The target is U6 snRNA-associated Sm-like protein LSm5.

Target sequence: MATPSTAVNPSTLLPLELIDKCIGSKLWIVMKGNKELVGTLLGFDDYVNIVLEDVIEYETTTEGKRITRLDQILLNGTHIAMLIPGGEGPEQENLKISKKNTTSPNETD

Starting binder sequence: DDDDDDDDDDDLLSLIKKAKKIQKKYEKKLKKSKNPEKVIKKAIKKTRKLSKGKKYNAIPFFKPLGPGSPFHLTFLILPKR

In silico complex, binder last:
């Protein structure tokens, strides 16, 4: 009977099982740098190296936000900070906040 | 007048920013630490405090990439239910 990666098994095995349920679904991925991605999860490995398709990449630069479309990308698990299943990405999440905040009847733009 | 649910959307963006700060801090500590289990326990505790009272959980997990490899801290962000 063999067990993979036994040093922190409970904290590692459960999240991998949760990520497996997201195959075929959209993920919002926050990288350790200034990049974020939204794409459809095709697969991953035990190190959370991730393959996405139909990807939108968001990068925050000093000149503003840069948005790039990618067909398919392999992400190195060592560069991934967060995974957000079903997340719509930073642009859509900010639109939700702006819509709610800008409708105050007592304020003018 | 009403406190509508603006906090829910702000909670997600705020949680993401705070979790990223925790991720950067504790990965640096893991790289330097000779006792990674202690650093891991502290990071888990800090993350649980971050998720209290929010509509989302930040679930920390560490990727032991094999013998001699440093641990990497990653978060899975899920709605609470």
């Amino acid at each position: 009977m063999a067990t993979p990666s036994t040093a922190v098994n409970p904290s590692t095995l459960l999240p991998l099982e949760l990520i497996d349920k997201c195959i075929g679904s959209k993920l919002w991925i926050v990288m350790k740098g200034n990049k974020e991605l939204v794409g459809t999860l095709l697969g991953f490995d035990d190190y959370v190296n991730i393959v996405l398709e139909d990807v939108i990449e968001y990068e925050t630069t000093t000149e503003g936000k840069r948005i790039t479309r990618l067909d398919q990308i392999l992400l190195n698990g060592t560069h991934i900070a967060m995974l957000i299943p079903g997340g719509e990405g930073p642009e859509q999440e900010n639109l939700k906040i702006s819509k709610k905040n800008t409708t105050s009847p007592n304020e003018t733009d | 007048d009403d406190d509508d649910d603006d906090d829910d959307d702000d909670d997600l963006l705020s949680l993401i920013k705070k979790a990223k700060k925790i991720q950067k801090k504790y990965e640096k500590k893991l790289k330097k630490s000779k006792n990674p289990e202690k650093v891991i326990k502290k990071a888990i505790k800090k993350t649980r405090k971050l998720s209290k009272g929010k509509k989302y959980n930040a679930i920390p997990f560490f990727k032991p990439l094999g013998p001699g490899s440093p641990f990497h801290l990653t978060f899975l962000i899920l709605p609470k239910r």

All structures and binding outcomes here are computed predictions, not laboratory observations.

## Mutant 1: P64R

With P64R, in a binder loop, predicted binding is improved over the starting design. The proline only grazes target S5 and Y47, and the arginine only grazes Y47. Elsewhere, binder Q23 loses contact with target A81. These contacts don't explain the gain, though removing a proline may let the loop settle differently. This mutant becomes the running best.

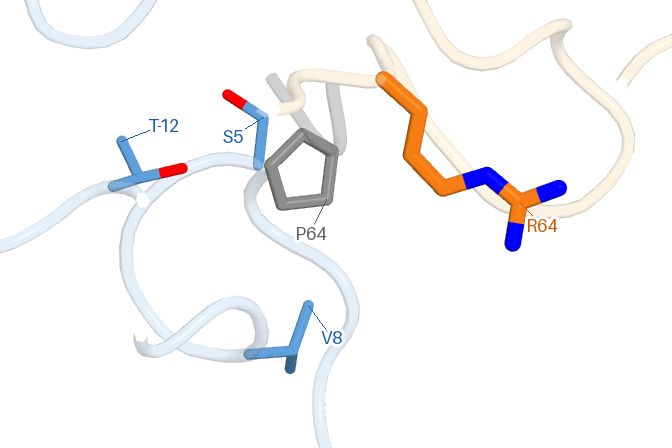
P64R near target S5, V8 and T12, with the old side chain in gray, the new one in orange and target residues in blue. In every panel, a dashed line is a polar contact in that particular model; the text counts only contacts that most of the models share.

## Mutant 2: I77Y

The I77Y mutant is predicted to bind far more weakly than the running best and is dropped. In the binder's second strand, both residues lie against target M82 and I84 and share a backbone hydrogen bond with target L83. With tyrosine, however, neighboring binder L78 loses touch with target P85. The ring may be too bulky for this spot, unsettling the end of the strand.

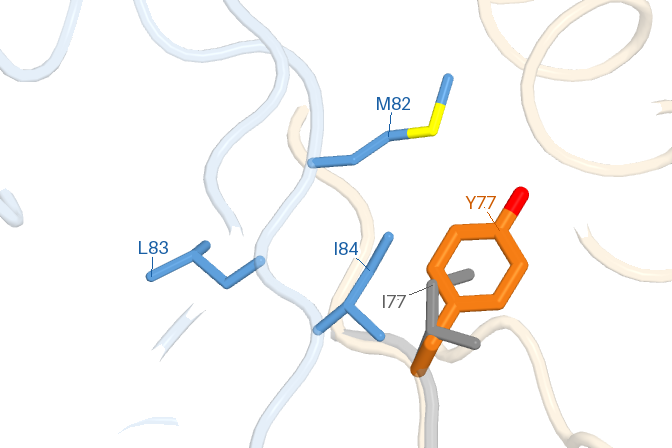
I77Y beside target M82, L83 and I84.

## Mutant 3: D10I

D10I, in the binder's first helix, leaves predicted binding essentially unchanged. The aspartate just brushes target I97, and the isoleucine finds no lasting partner. A hydrophobic side chain presumably offers little unless it can be buried. The change is not kept.

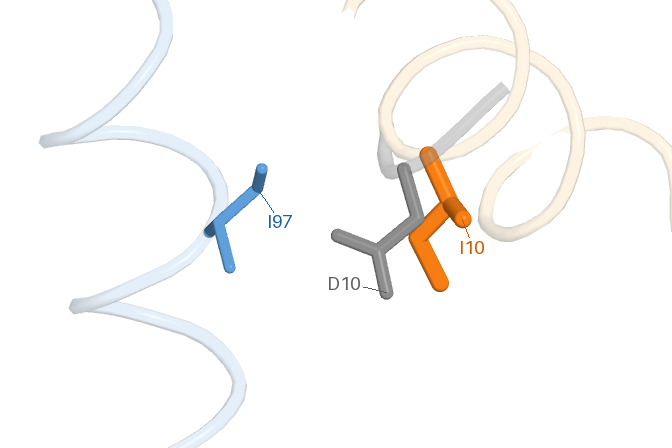
D10I shown with target I97.

## Mutant 4: F62E, G66Q, H72L and I77N

Together, F62E, G66Q, H72L and I77N are strongly disfavored by the calculation, which finds no reliable bound arrangement. In the running best, binder F62 and G66 have little or no contact with the target, while H72 hydrogen-bonds to target K32 and rests on target T78. Binder I77 covers target M82 and I84, a greasy surface that should suit polar asparagine poorly. The effects cannot be separated, and all four changes are discarded.

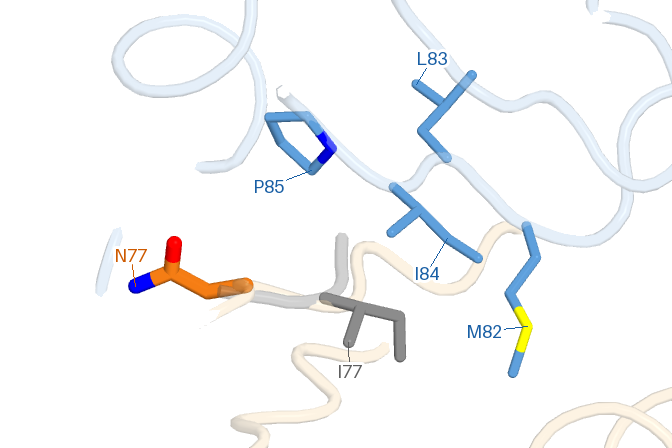
I77N with target M82, L83, I84 and P85.

## Mutant 5: D6K, I16V, P60R and L76K

Combining D6K, I16V, P60R and L76K sharply reduces predicted binding, and the binder cannot be placed with confidence. Binder L76 normally sits among target L18, I19, L83 and P85, where burying a charged lysine would probably be costly. Valine also shortens binder I16, which contacts target W28, M82 and I84, so L76K need not be the only cause. None of the four is kept.

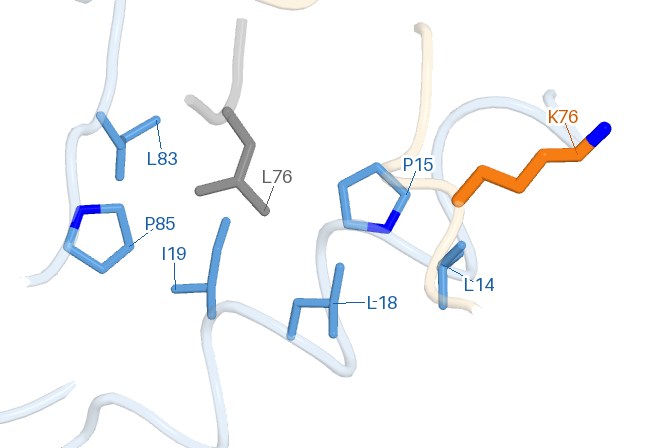
L76K, overlaid on the earlier design's pose, among target P15, L18, I19, L83 and P85.

## Mutant 6: D6P, I16Y, E27P and F62V

Predicted binding is weaker with D6P, I16Y, E27P and F62V. There are new interactions: binder Y16 and K20 both engage target E36, and V62 forms a backbone hydrogen bond with target N9. But binder position 27 loses its salt bridge to target K32, position 6 its hydrogen bond to target K100, and K20 its bonds to the backbone of target M31 and G33. These losses, plus a proline within the helix, may outweigh the gains. The running best stands.

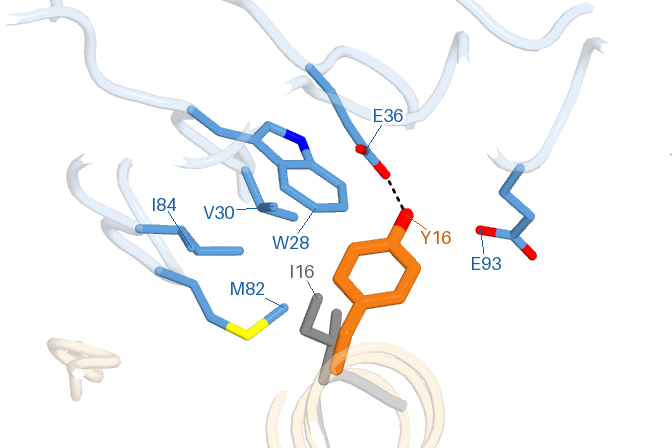
I16Y with target W28, V30, E36, M82 and I84.

## Mutant 7: F62S

F62S, in the binder's first strand, is predicted to diminish binding. Phenylalanine only skims target T12, and serine only skims N9 and T12, so the contacts offer no clear explanation. The ring might support the binder's own structure, which would fit the earlier mutants carrying glutamate or valine here. F62 stays.

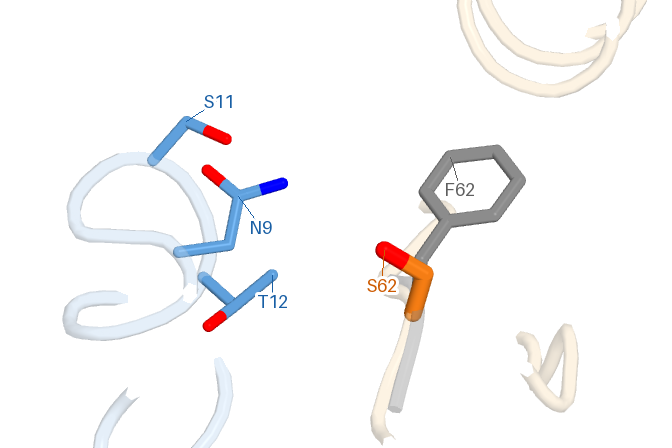
F62S near target N9, S11 and T12.

## Mutant 8: K63N

After K63N, predicted binding is about the same. The first-strand lysine lies along target Y47 and V48 and hydrogen-bonds to the backbone of G77, whereas asparagine hardly reaches target D46, Y47 and V48. The lysine's contacts therefore seem dispensable. The change is not carried forward.

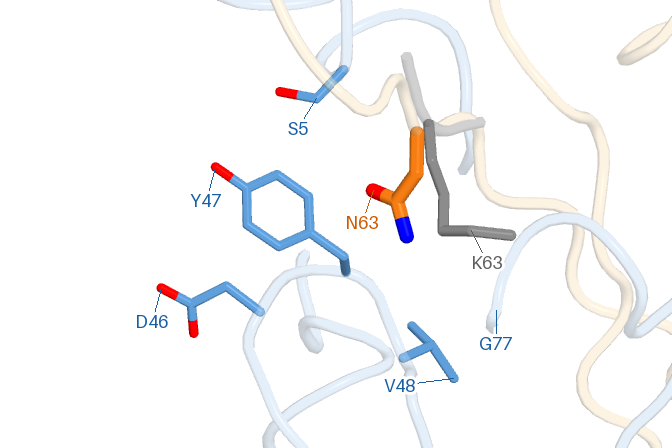
K63N with target D46, Y47, V48 and G77.

## Mutant 9: Q23I, K63H, F75Y and L76I

The mutant carrying Q23I, K63H, F75Y and L76I is predicted to bind more tightly. On the helix, binder position 23 trades contact with target K32 for a nonpolar contact with A81. Binder H63 retains only target V48, while Y75 preserves the backbone hydrogen bonds to target A81 and L83 but no longer leans on M82.

Binder I76 keeps target L18, I19 and P85 and exchanges L83 for P15. Nearby, binder F61 gains target L16, and binder L78 gains target L18. A better fit across this hydrophobic patch is a plausible reason, although no single change can take the credit. All four join P64R in the running best.

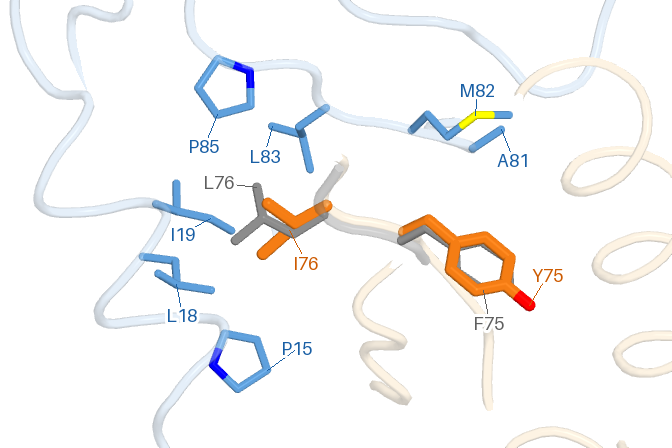
L76I and F75Y with target P15, L18, I19, A81, M82, L83 and P85.

## Mutant 10: L65E

L65E makes no appreciable difference to predicted binding. The binder's loop leucine touches target Y47 and T78, and glutamate holds on to T78 alone. The site may be exposed enough for a charge to remain in water. The running best keeps leucine.

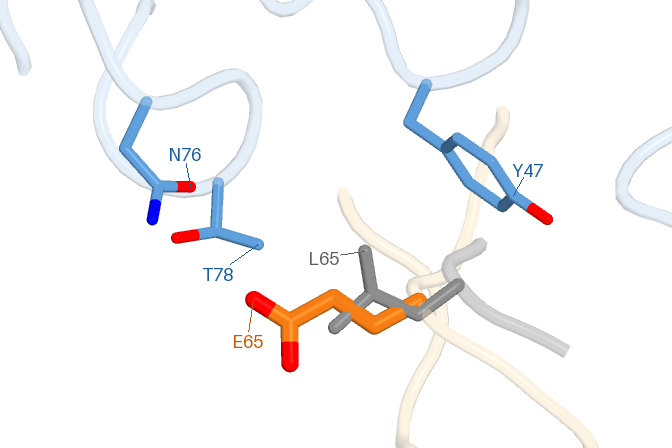
L65E beside target Y47, N76 and T78.

## Mutant 11: L12R, E27K, P60G and Y75W

With L12R, E27K, P60G and Y75W, predicted binding is much weaker, and no dependable complex emerges. E27K puts a positive charge where the binder had a salt bridge to target K32, and L12R replaces a leucine resting against target E93. Glycine could loosen the first strand, while tryptophan could crowd the second where it pairs with target A81 and L83. Any of these might contribute, and the set is dropped.

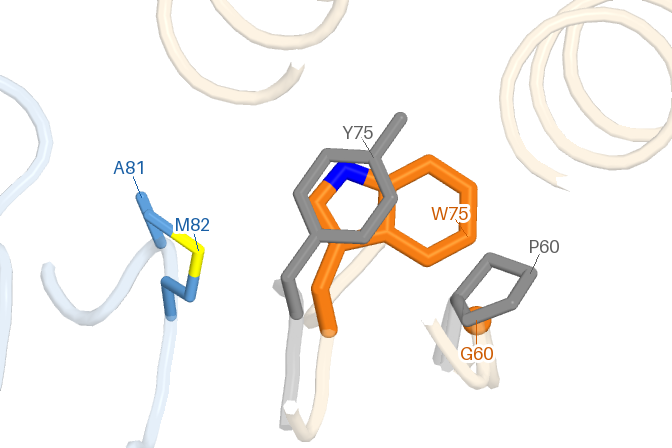
Y75W and P60G shown with target A81 and M82.

## Mutant 12: D10I

D10I returns, now on the updated running best, and predicted binding is effectively unchanged. This time the isoleucine does settle against target I97, while binder L65 loses contact with target T78. Position 10 appears to matter little whether or not it reaches the target, and aspartate remains.

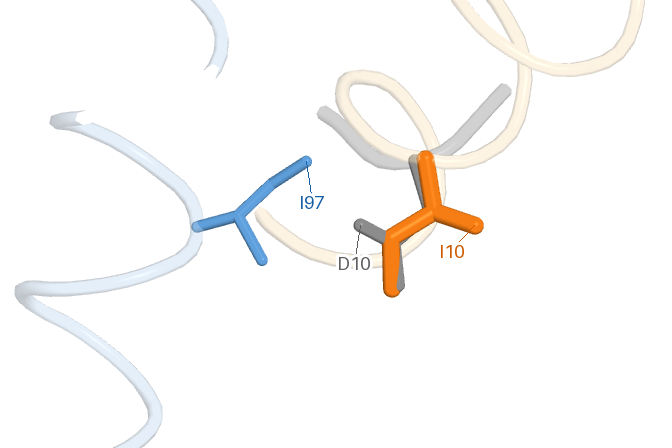
D10I next to target I97.

## Mutant 13: F61L

The calculation neither favors nor disfavors F61L. The first-strand phenylalanine spans target P15, L16, I19 and V48, while leucine reaches only P15 and V48. Binder H63 meanwhile gains a hydrogen bond to the backbone of target Y47 and contact with G77, perhaps compensating. A smaller hydrophobic residue seems adequate, but the change is not adopted.

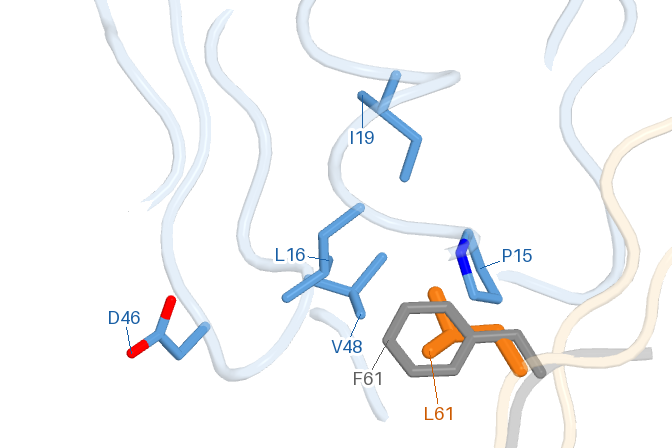
F61L among target P15, L16, I19 and V48.

## Mutant 14: L13A, A19I, E27R and Y75F

L13A, A19I, E27R and Y75F together reduce predicted binding. Alanine gives up binder L13's contacts with target E93 and I97, and R27 brings a like charge close to target K32. Binder I19 still touches target M82, but binder I16 loses target I84, and K20 slips off target V30 and M82. Since F75 keeps the strand's backbone bonds, the helix is the likelier source of trouble. The running best stays as it is.

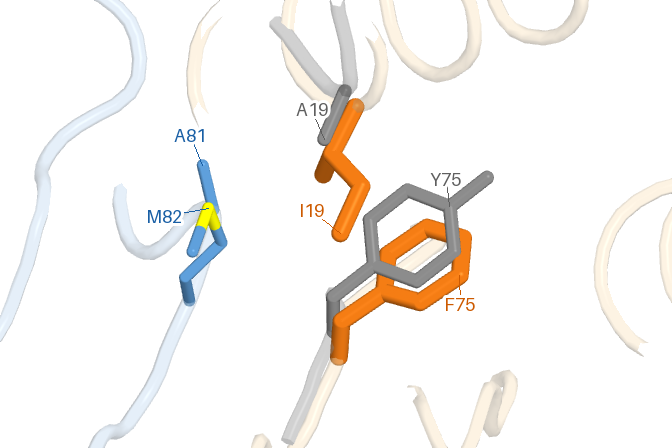
Y75F and A19I beside target A81 and M82.

## Mutant 15: I76L

I76L restores the starting residue, and predicted binding holds steady. Leucine touches target P15, L18, I19 and P85, as isoleucine does, and adds L83. Binder F61 shifts from target L16 to L83, and binder L78 lets go of target L18. Either isomer seems to serve, suggesting that L76I and its neighbors' added contacts do not alone explain mutant 9. Isoleucine is retained.

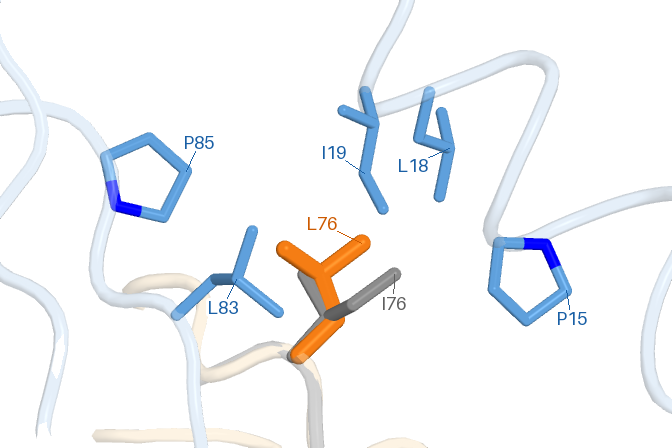
I76L among target P15, L18, I19, L83 and P85.

## Mutant 16: I77L

The I77L mutant is predicted to bind about as tightly as the running best. Leucine preserves the contacts with target M82 and I84 and the backbone bond to L83. Set beside the tyrosine and asparagine mutants, this suggests a preference for a medium-sized aliphatic side chain. I77 stays.

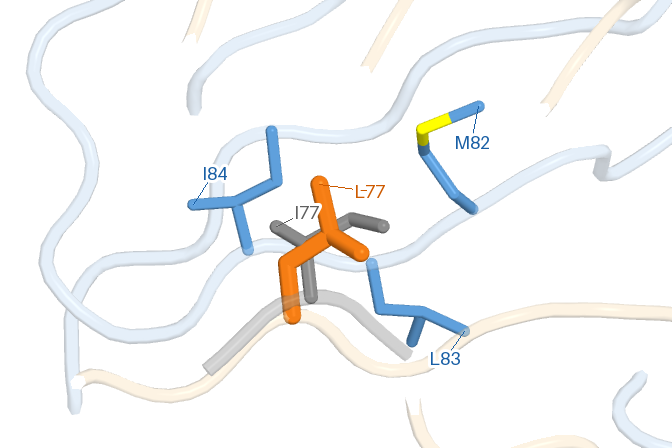
I77L against target M82, L83 and I84.

## Mutant 17: A19Y, K24D, E27A and L65I

The combination of A19Y, K24D, E27A and L65I is disfavored by the calculation. Binder Y19 still meets target M82, and position 24 has no lasting target contact either way. However, A27 cannot form the salt bridge to target K32, and I65 keeps target T78 but loses Y47. L65E lost that same contact without a predicted cost, which points tentatively to the helix changes. None is carried forward.

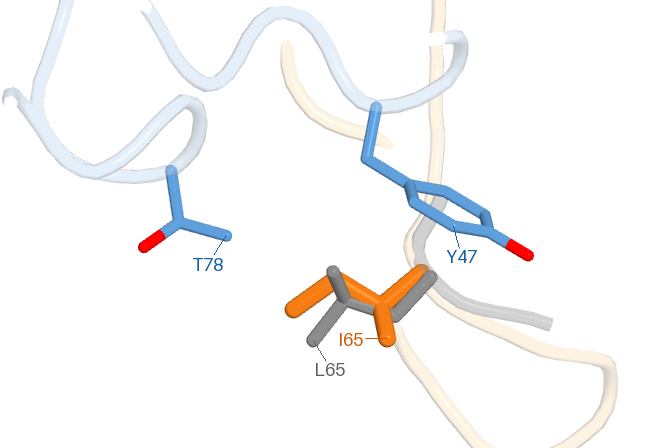
L65I with target Y47 and T78.

## Mutant 18: K20R

K20R leaves predicted binding much as it was. The helix lysine lies across target V30 and M82 and hydrogen-bonds to the backbone of G33. Arginine keeps that bond, adds another to the backbone of target M31 and forms a salt bridge with E36, but gives up the nonpolar contacts. The trade appears even, and lysine is kept.

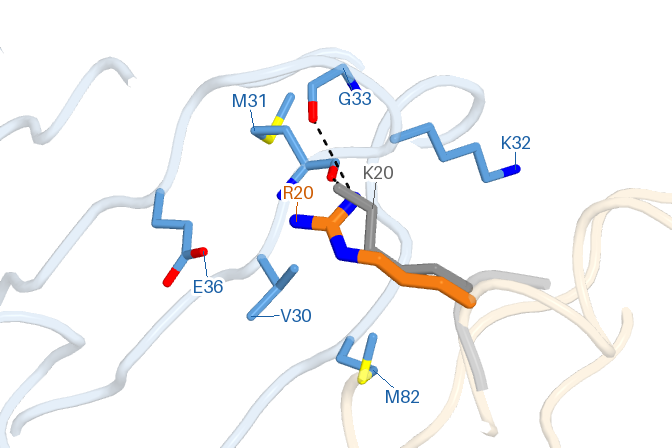
K20R with target V30, M31, G33, E36 and M82.

## The resulting design

The best design overall is mutant 9, which carries Q23I, K63H, P64R, F75Y and L76I. Its interface is modelled with confidence, and its predicted binding is stronger than the starting design's.

Final binder sequence: DDDDDDDDDDDLLSLIKKAKKIIKKYEKKLKKSKNPEKVIKKAIKKTRKLSKGKKYNAIPFFHRLGPGSPFHLTYIILPKR

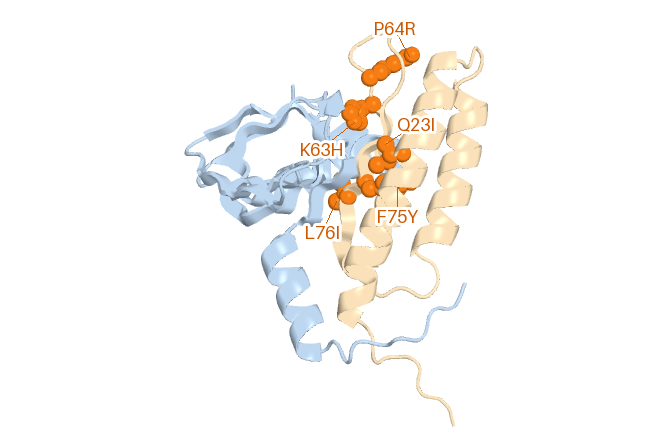
The whole final complex, with the target in pale blue, the binder in pale orange and side chains that differ from the start as orange spheres.

## What LSm5 wants from a binder

The predictions favor a binder strand, positions 74 to 77, that hydrogen-bonds to the backbone of target I80, A81 and L83, with hydrophobic side chains on both faces. Leucine or isoleucine suits binder position 76, against target L18, I19 and P85, and position 77, against target M82 and I84. Phenylalanine or leucine at binder position 61 extends the coverage to target P15 and V48.

On the binder's helix, the favored arrangement has L13 against target I97, I16 against W28 and M82, a small A19 beside M82, and I23 on A81. It also has lysine or arginine at position 20 and glutamate at 27, facing target K32. Every mutant replacing E27 has weaker predicted binding, though each carries other changes too. Binder positions 10, 63 and 65 appear more forgiving, while arginine is favored over proline at 64 despite scant contact.

The clearest things to avoid are tyrosine at binder position 77 and serine at 62, each disfavored on its own. Less directly, the predictions argue against polar or charged residues at 76 and 77, proline within the helix, and a positive charge at 27.